# Nanobody mutations against a DUF1330 protein

The target is a DUF1330 domain-containing protein from Actinomycetes.

Target sequence: MNIDEREALVLCCLLWAAPGHADDLSDYEDRVLSLLGDHDGAVVHRAIADGEDGRPNEVQIYRFGSRDALESYLSDPRRTAMSEERDRVIARTQLFPIRLTSGGGAS

Starting nanobody, numbered sequentially along the chain: QWQLVESGGGLVQAGGSLRLSCTASGFAVRIGSQGWYRQTAGNEREWVAFIQKNGKINYADSVKGRFTISRDNAKNTVYLQMNSLKPEDTAVYYCATFILPGFKLSDYWGQGTPVTVSS

In silico complex, binder last:
Amino acid sequence: MNIDEREALVLCCLLWAAPGHADDLSDYEDRVLSLLGDHDGAVVHRAIADGEDGRPNEVQIYRFGSRDALESYLSDPRRTAMSEERDRVIARTQLFPIRLTSGGGAS
Amino acid sequence: QWQLVESGGGLVQAGGSLRLSCTASGFAVRIGSQGWYRQTAGNEREWVAFIQKNGKINYADSVKGRFTISRDNAKNTVYLQMNSLKPEDTAVYYCATFILPGFKLSDYWGQGTPVTVSS
Repeated sequence: MNIDEREALVLCCLLWAAPGHADDLSDYEDRVLSLLGDHDGAVVHRAIADGEDGRPNEVQIYRFGSRDALESYLSDPRRTAMSEERDRVIARTQLFPIRLTSGGGAS
Repeated sequence: QWQLVESGGGLVQAGGSLRLSCTASGFAVRIGSQGWYRQTAGNEREWVAFIQKNGKINYADSVKGRFTISRDNAKNTVYLQMNSLKPEDTAVYYCATFILPGFKLSDYWGQGTPVTVSS
């Protein structure tokens, strides 16, 4: 059995707020992340930063049970209906797969 | 190349019915999810009905029981059957398809078909 067949899909999302919209980005993200549970998904970690020197305002790590679950979350009409707000408050996003290690040797 | 073309819109009296069609070219509708959306002047686009790749269907509360979405993979077409139409259903109706090649959601939209419901 492949190790990949036993792991959930894990993703990193980097988010940059539009100028002056860091709190608005966080509020928007609170609402869309609440939908994850409907799509076999969960936030593993959510980190909020200051957005200085071109760094993102948020780093979010998600787990989804499958690629189809990710697709259903991203295309959820409740999420896509907020696209005008998203475009107003978020300047840039990056979403890419990651692999969780065994905790970096944590004991 | 990838296109969605809506048809079936028009003028209808309240209580009437219309069937909207959304035909895809350049790709098969089975590879993604599709939705119907509507928009009136000066307002944000409102979702109406959604059919996921796996066939799960959801409706906006305002249209439940009156509208039915369906997908015919052989005809490469998604339908919206609209019954018991009301004047507040007046809008331009758009279909969209969503696919996830890699990890960036791609969306494709039709140009819209206007629906007018008169009292």

All structures and binding outcomes here are computed predictions, not measurements.

## CDR loops along the target's helices

Problem: Step 1 combines I31D in CDR1 with G102N in CDR3. Binder I31 grazes target E71, and the G102 backbone hydrogen-bonds to target R67. What's the binding verdict on this pair?

Solution: Unfavorable: weaker predicted binding, so the start remains the running best. The variant has no reliable modeled pose. Aspartate may repel target E71, or asparagine may strain a backbone shape that suits glycine.

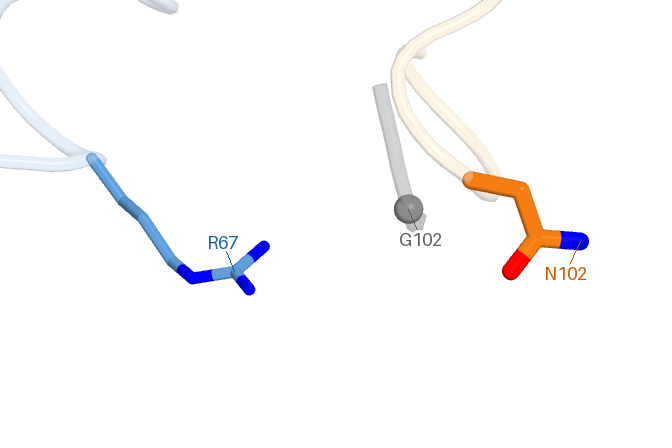
G102N beside target R67, with the old residue in gray, the new one in orange and the target in blue. Here and below, any dashes link polar atoms that lie close in one sampled model; the description keeps to bonds found in a majority of the models.

Problem: Step 2 makes F98E in CDR3, where phenylalanine rests against target S75. Does it undermine what the running best already does well?

Solution: Yes, predicted binding falls sharply. The new contacts are uncertain, but a charged carboxylate is probably costly to bury where the ring sat.

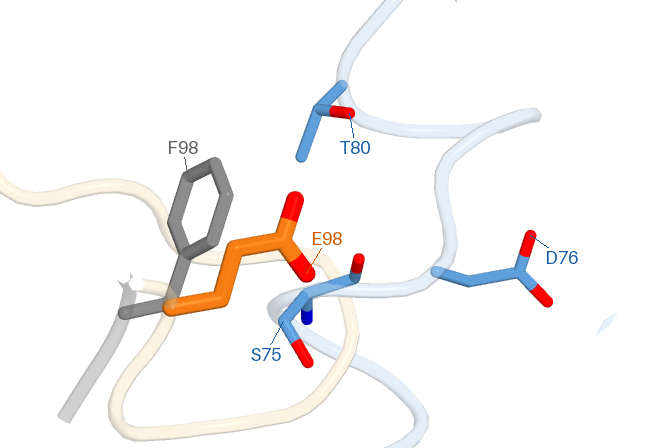
F98E laid onto the earlier pose, near target S75, D76 and T80.

Problem: Step 3 pairs F50M in CDR2 with L100Y in CDR3. Binder F50 covers target S75 and P77, while L100 nestles against target L70, E71 and L74 and hydrogen-bonds through its backbone to R67. Is complex formation favored or disfavored?

Solution: Disfavored in the prediction, with no dependable pose. Methionine may miss the ring's flat surface, or tyrosine may crowd the leucine's site.

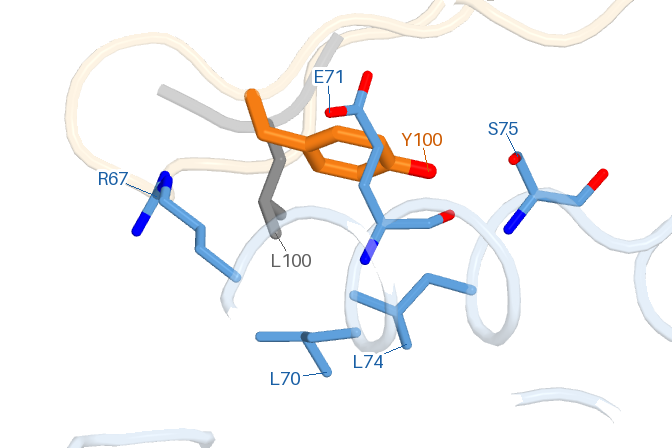
L100Y laid onto the earlier pose, among target R67, L70, E71, L74 and S75.

Problem: Step 4 tries F98H, putting a smaller, more polar ring in place of the one against target S75. Is binding gained or reduced?

Solution: Reduced, by prediction, though less than with glutamate. No trustworthy pose emerges, but histidine plausibly preserves only part of phenylalanine's nonpolar packing.

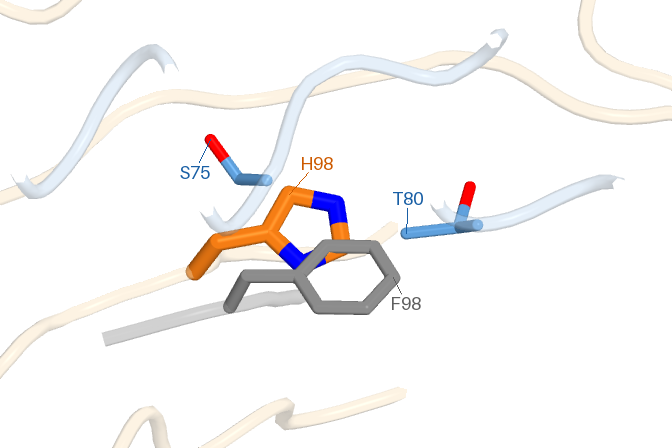
F98H near target S75 and T80.

## CDR2 and the target surface from D68 to R78

Problem: Step 5 joins F50N with I99K in CDR3. Binder F50 lies against target S75 and P77, and I99 just brushes target E71. Do these mutations hurt binding?

Solution: Yes, they badly hurt predicted binding, and the pose is unresolved. Small, polar asparagine probably cannot replace the ring against target P77, though the lysine may share the blame.

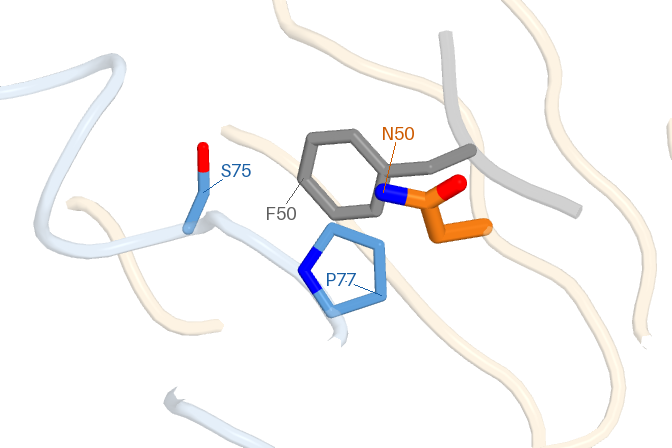
F50N near target S75 and P77.

Problem: Step 6 makes N58I in CDR2, where asparagine has no lasting target contact. What's the binding verdict?

Solution: Favorable: stronger predicted binding, and N58I enters the running best. I58 lightly touches target D76, P77 and R78, while binder S33 gains hydrogen bonds to target E71 and S75. With so little direct contact, some benefit may come from a better seating of the binder.

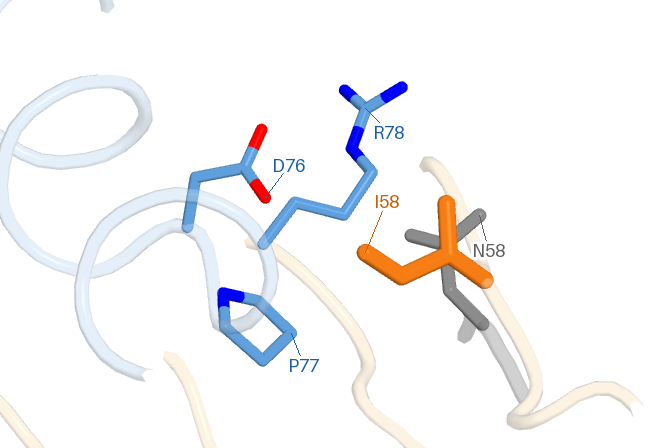
N58I beside target D76, P77 and R78.

Problem: Step 7 tests F50Y, adding a hydroxyl to the ring over target S75 and P77. Does it undermine the running best?

Solution: No, it keeps pace in predicted binding, but is not carried forward. Y50 keeps the packing, extends it to target D76, and hydrogen-bonds to target S75 and the S72 backbone. Binder W47 and I58 also settle against target R78. The new bonds may only repay the cost of removing water from the hydroxyl.

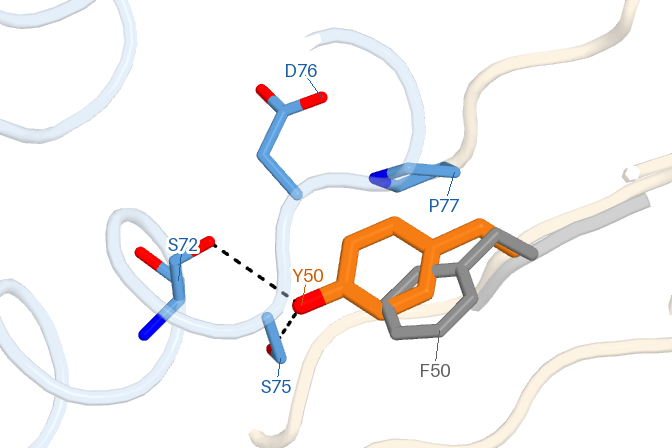
F50Y with target S72, S75, D76 and P77.

Problem: Step 8 combines F50M and K53R in CDR2. Binder F50 contacts target S75 and P77, and K53 lies against target D68, forming a salt bridge. Is complex formation favored or disfavored?

Solution: Strongly disfavored in the model. R53 forms salt bridges with target E5, D68 and E71, but M50 loses target P77 and binder S33 loses its hydrogen bonds. Extra charge pairing apparently cannot offset these losses, although neither mutation is tested alone.

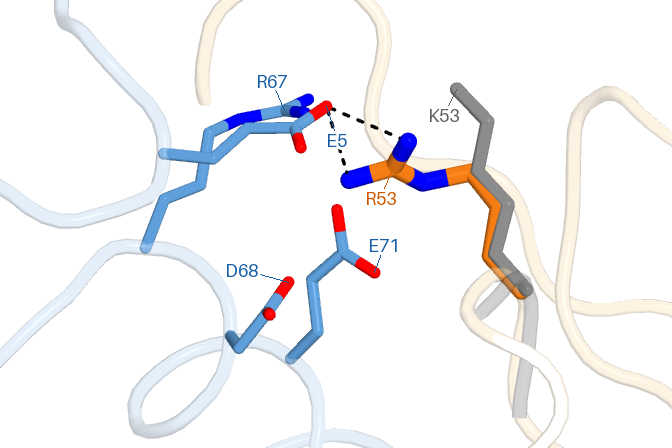
K53R near target E5, R67, D68 and E71, with the old binder laid onto the new pose.

## CDR3 around position 102 and CDR2 around position 52

Problem: Step 9 makes G102Y, replacing the glycine whose backbone hydrogen-bonds to target R67. Is binding gained or reduced?

Solution: Predicted binding is greatly reduced. Y102 merely skims target R67, the backbone bond is gone, and binder S33 loses its bond to target S75. Glycine's small size or backbone freedom probably lets the loop approach the arginine.

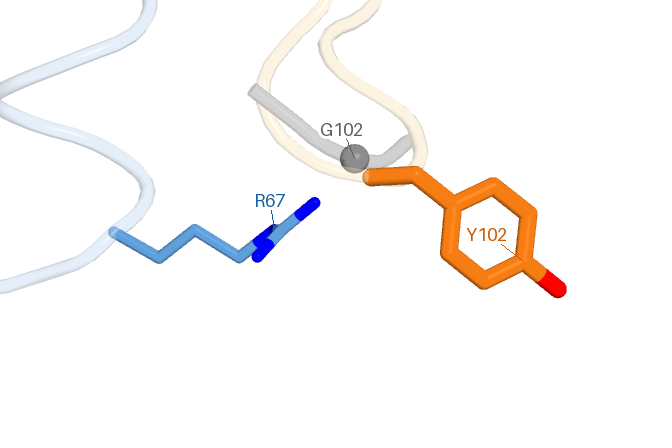
G102Y beside target R67.

Problem: Step 10 pairs Q34N in CDR1 with Q52F in CDR2. Binder Q34 has no consistent target contact, while Q52 leans on target S72. Does the pair hurt binding?

Solution: No, it is predicted to help, and both mutations join the running best. F52 spreads across target H39, S72 and D76, and binder W47 and I58 gain packing against target R78. Hydrogen bonds from binder S33 to target S75 and binder K56 to target D38 are lost. Broader packing by the ring is a plausible cause, though N34, still without steady contact, could act indirectly.

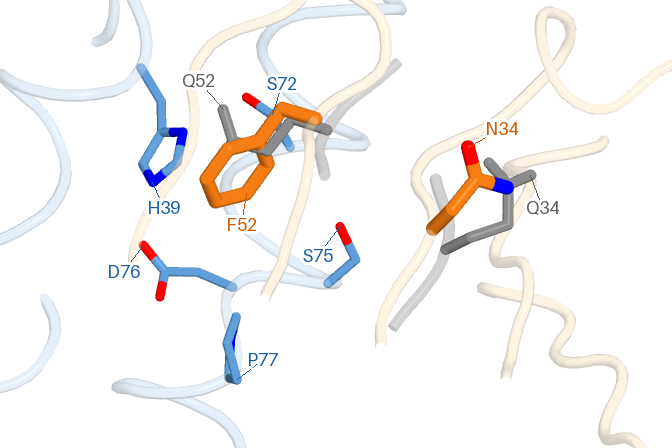
Q52F and Q34N, with target H39, S72, S75, D76 and P77.

## CDR3 across the target's strands and helices, with neighboring loops

Problem: Step 11 brings R30S in CDR1 and F103L in CDR3. Binder R30 makes no sustained contact, while F103 sits against target L9, L11, L70 and P97. What's the binding verdict?

Solution: Favorable: stronger computed binding, and both mutations are kept. L103 retains target L11 and P97 and trades L9 and L70 for the strand residues L95 and F96. Leucine may fit this hydrophobic patch better, but removing the binder's arginine could also contribute.

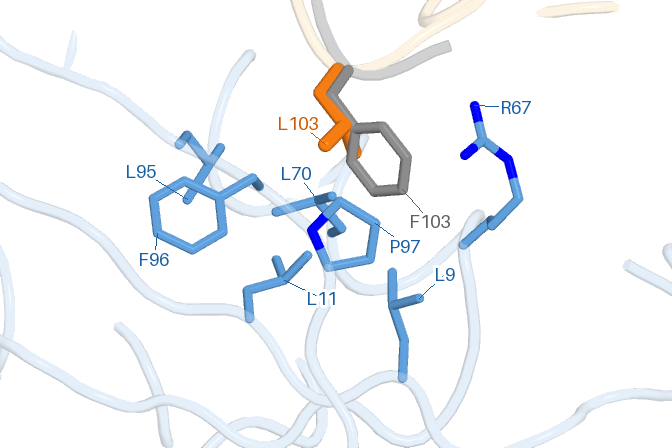
F103L among target L9, L11, L70, L95, F96 and P97.

Problem: Step 12 combines F52Y with the reversal L103F. Binder F52 covers target H39, S72 and D76, and L103 meets target L11, L95, F96 and P97. Does this undermine the running best?

Solution: Yes, severely, according to the prediction. Y52 hydrogen-bonds to target D76, and F103 swaps target F96 for L70. Binder S33 loses its bond to target E71, and binder I58 its packing against target R78. The larger side chains may shift the binder enough to outweigh the new bond.

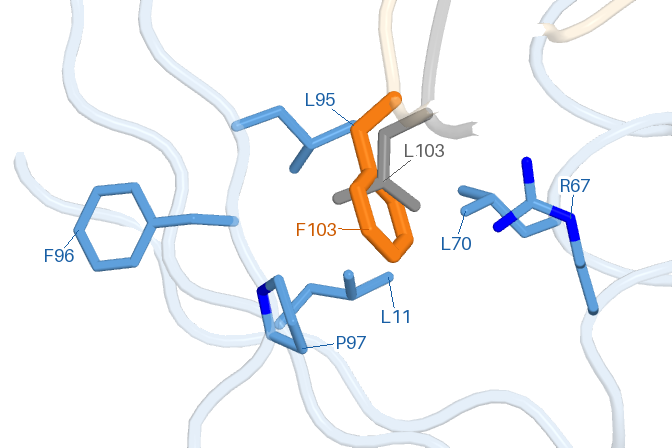
L103F among target L11, L70, L95, F96 and P97.

Problem: Step 13 pairs I99K with G102N. Binder I99 grazes target E71, and the G102 backbone bonds to target R67. Is complex formation favored or disfavored?

Solution: Disfavored in the model. K99 forms no salt bridge with target E71, and N102 loses the bond to target R67. Binder L100 and P101 gain backbone bonds to those two residues, respectively, but binder S33 lets go of target E71 and binder L103 of target L95. The loop seems to rearrange at a net cost, consistent with a preference for glycine at 102.

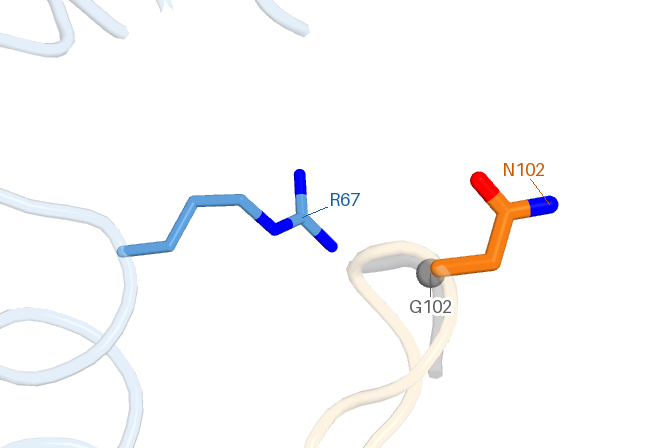
G102N next to target R67.

Problem: Step 14 makes S33N in CDR1 and L100V. Binder S33 hydrogen-bonds to target E71, and L100 contacts target L70, E71 and L74, with a backbone bond to R67. Is binding gained or reduced?

Solution: Expected binding is much reduced. N33 bonds to target S75 instead, and V100 keeps its backbone bond but no longer reaches target L70. The shorter side chain, the redirected bond or both probably cost more than a new salt bridge from binder K53 to target E71 returns.

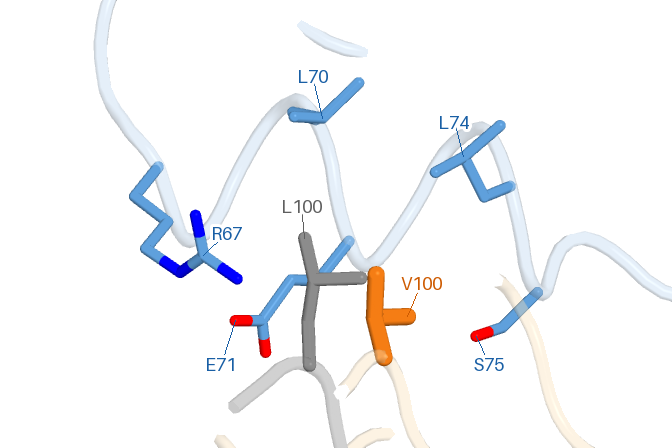
L100V with target R67, L70, E71, L74 and S75.

Problem: Step 15 combines F98S and L103F. Binder F98 rests on target S75, and L103 on target L11, L95, F96 and P97. Do these mutations hurt binding?

Solution: Yes, they hurt predicted binding. S98 only brushes target E71 and S75, while F103 gains target L70 but gives up L95 and F96. Thinner packing at either site could explain the drop.

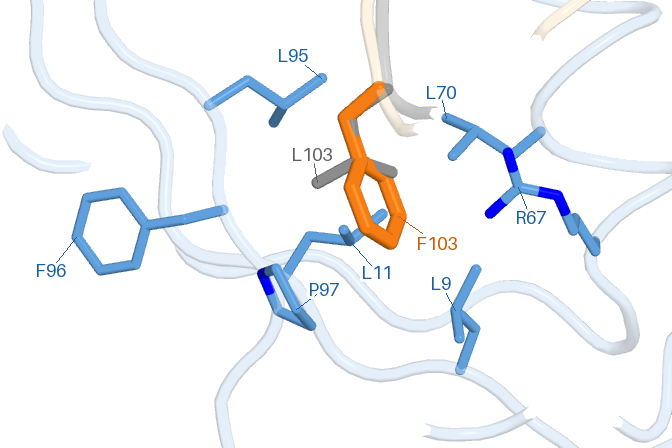
L103F near target L9, L11, L70, L95, F96 and P97.

Problem: Step 16 pairs F98T with L100I. Binder F98 lies on target S75, and L100 touches target L70, E71 and L74 while its backbone bonds to R67. What's the binding verdict?

Solution: Unfavorable: far weaker predicted binding. T98 still touches target S75, but I100 loses target L70 and the bond to R67. Binder S33, F52 and K53 also lose contacts, while binder Y37 and W109 meet target T80. Both new side chains branch near the backbone, which may reshape CDR3 and tilt the binder.

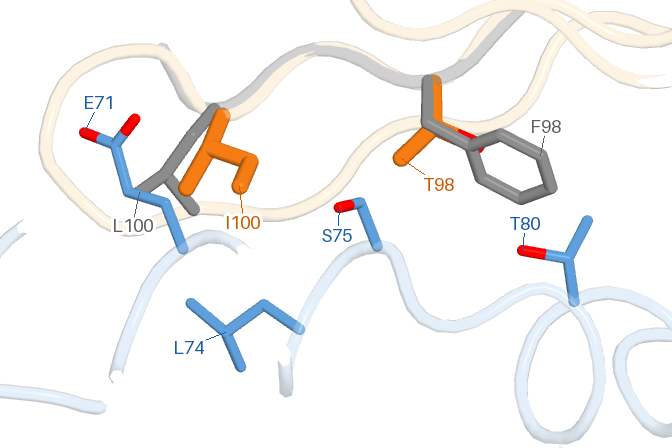
L100I and F98T near target E71, L74, S75 and T80, with the old binder laid onto the new pose.

## The whole interface

The best design comes from step 11 and carries R30S, Q34N, Q52F, N58I and F103L. Its predicted binding is far stronger than the start's, and its interface is modeled with confidence.

Final sequence: QWQLVESGGGLVQAGGSLRLSCTASGFAVSIGSNGWYRQTAGNEREWVAFIFKNGKIIYADSVKGRFTISRDNAKNTVYLQMNSLKPEDTAVYYCATFILPGLKLSDYWGQGTPVTVSS

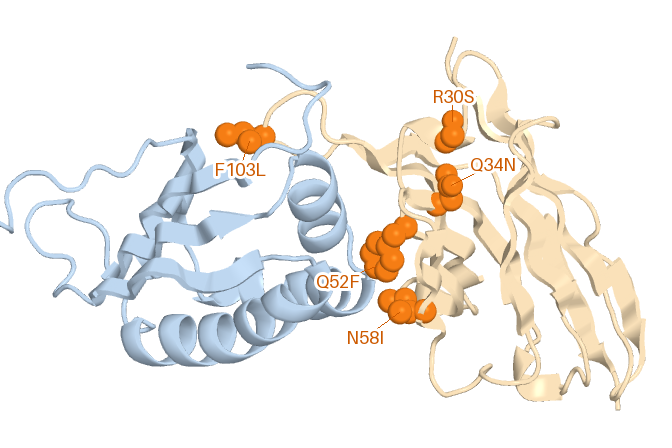
The final complex, with the target in pale blue, the binder in pale orange and side chains that differ from the start as orange spheres.

The predictions favor nonpolar side chains over the target surface from S72 to R78: aromatic rings at binder 50, 52 and 98, and isoleucine at 58. Phenylalanine and tyrosine do about equally well at 50. In CDR3, they favor leucine at 100 to reach target L70, glycine at 102 for the backbone bond to target R67, and leucine at 103 against the hydrophobic strands. Binder S33 and K53 supply polar partners for target E71 and D68, while the unvaried W47 and L105 add packing. The preferences at 33, 52, 53, 100 and 103 are less certain because they rest on paired mutations.

The predictions argue against charged or polar replacements at binder 98, bulk at 102 and, more tentatively, losing the ring at 50 or branching near the backbone at 100. They also disfavor adding hydrogen bonds or salt bridges at the expense of existing packing.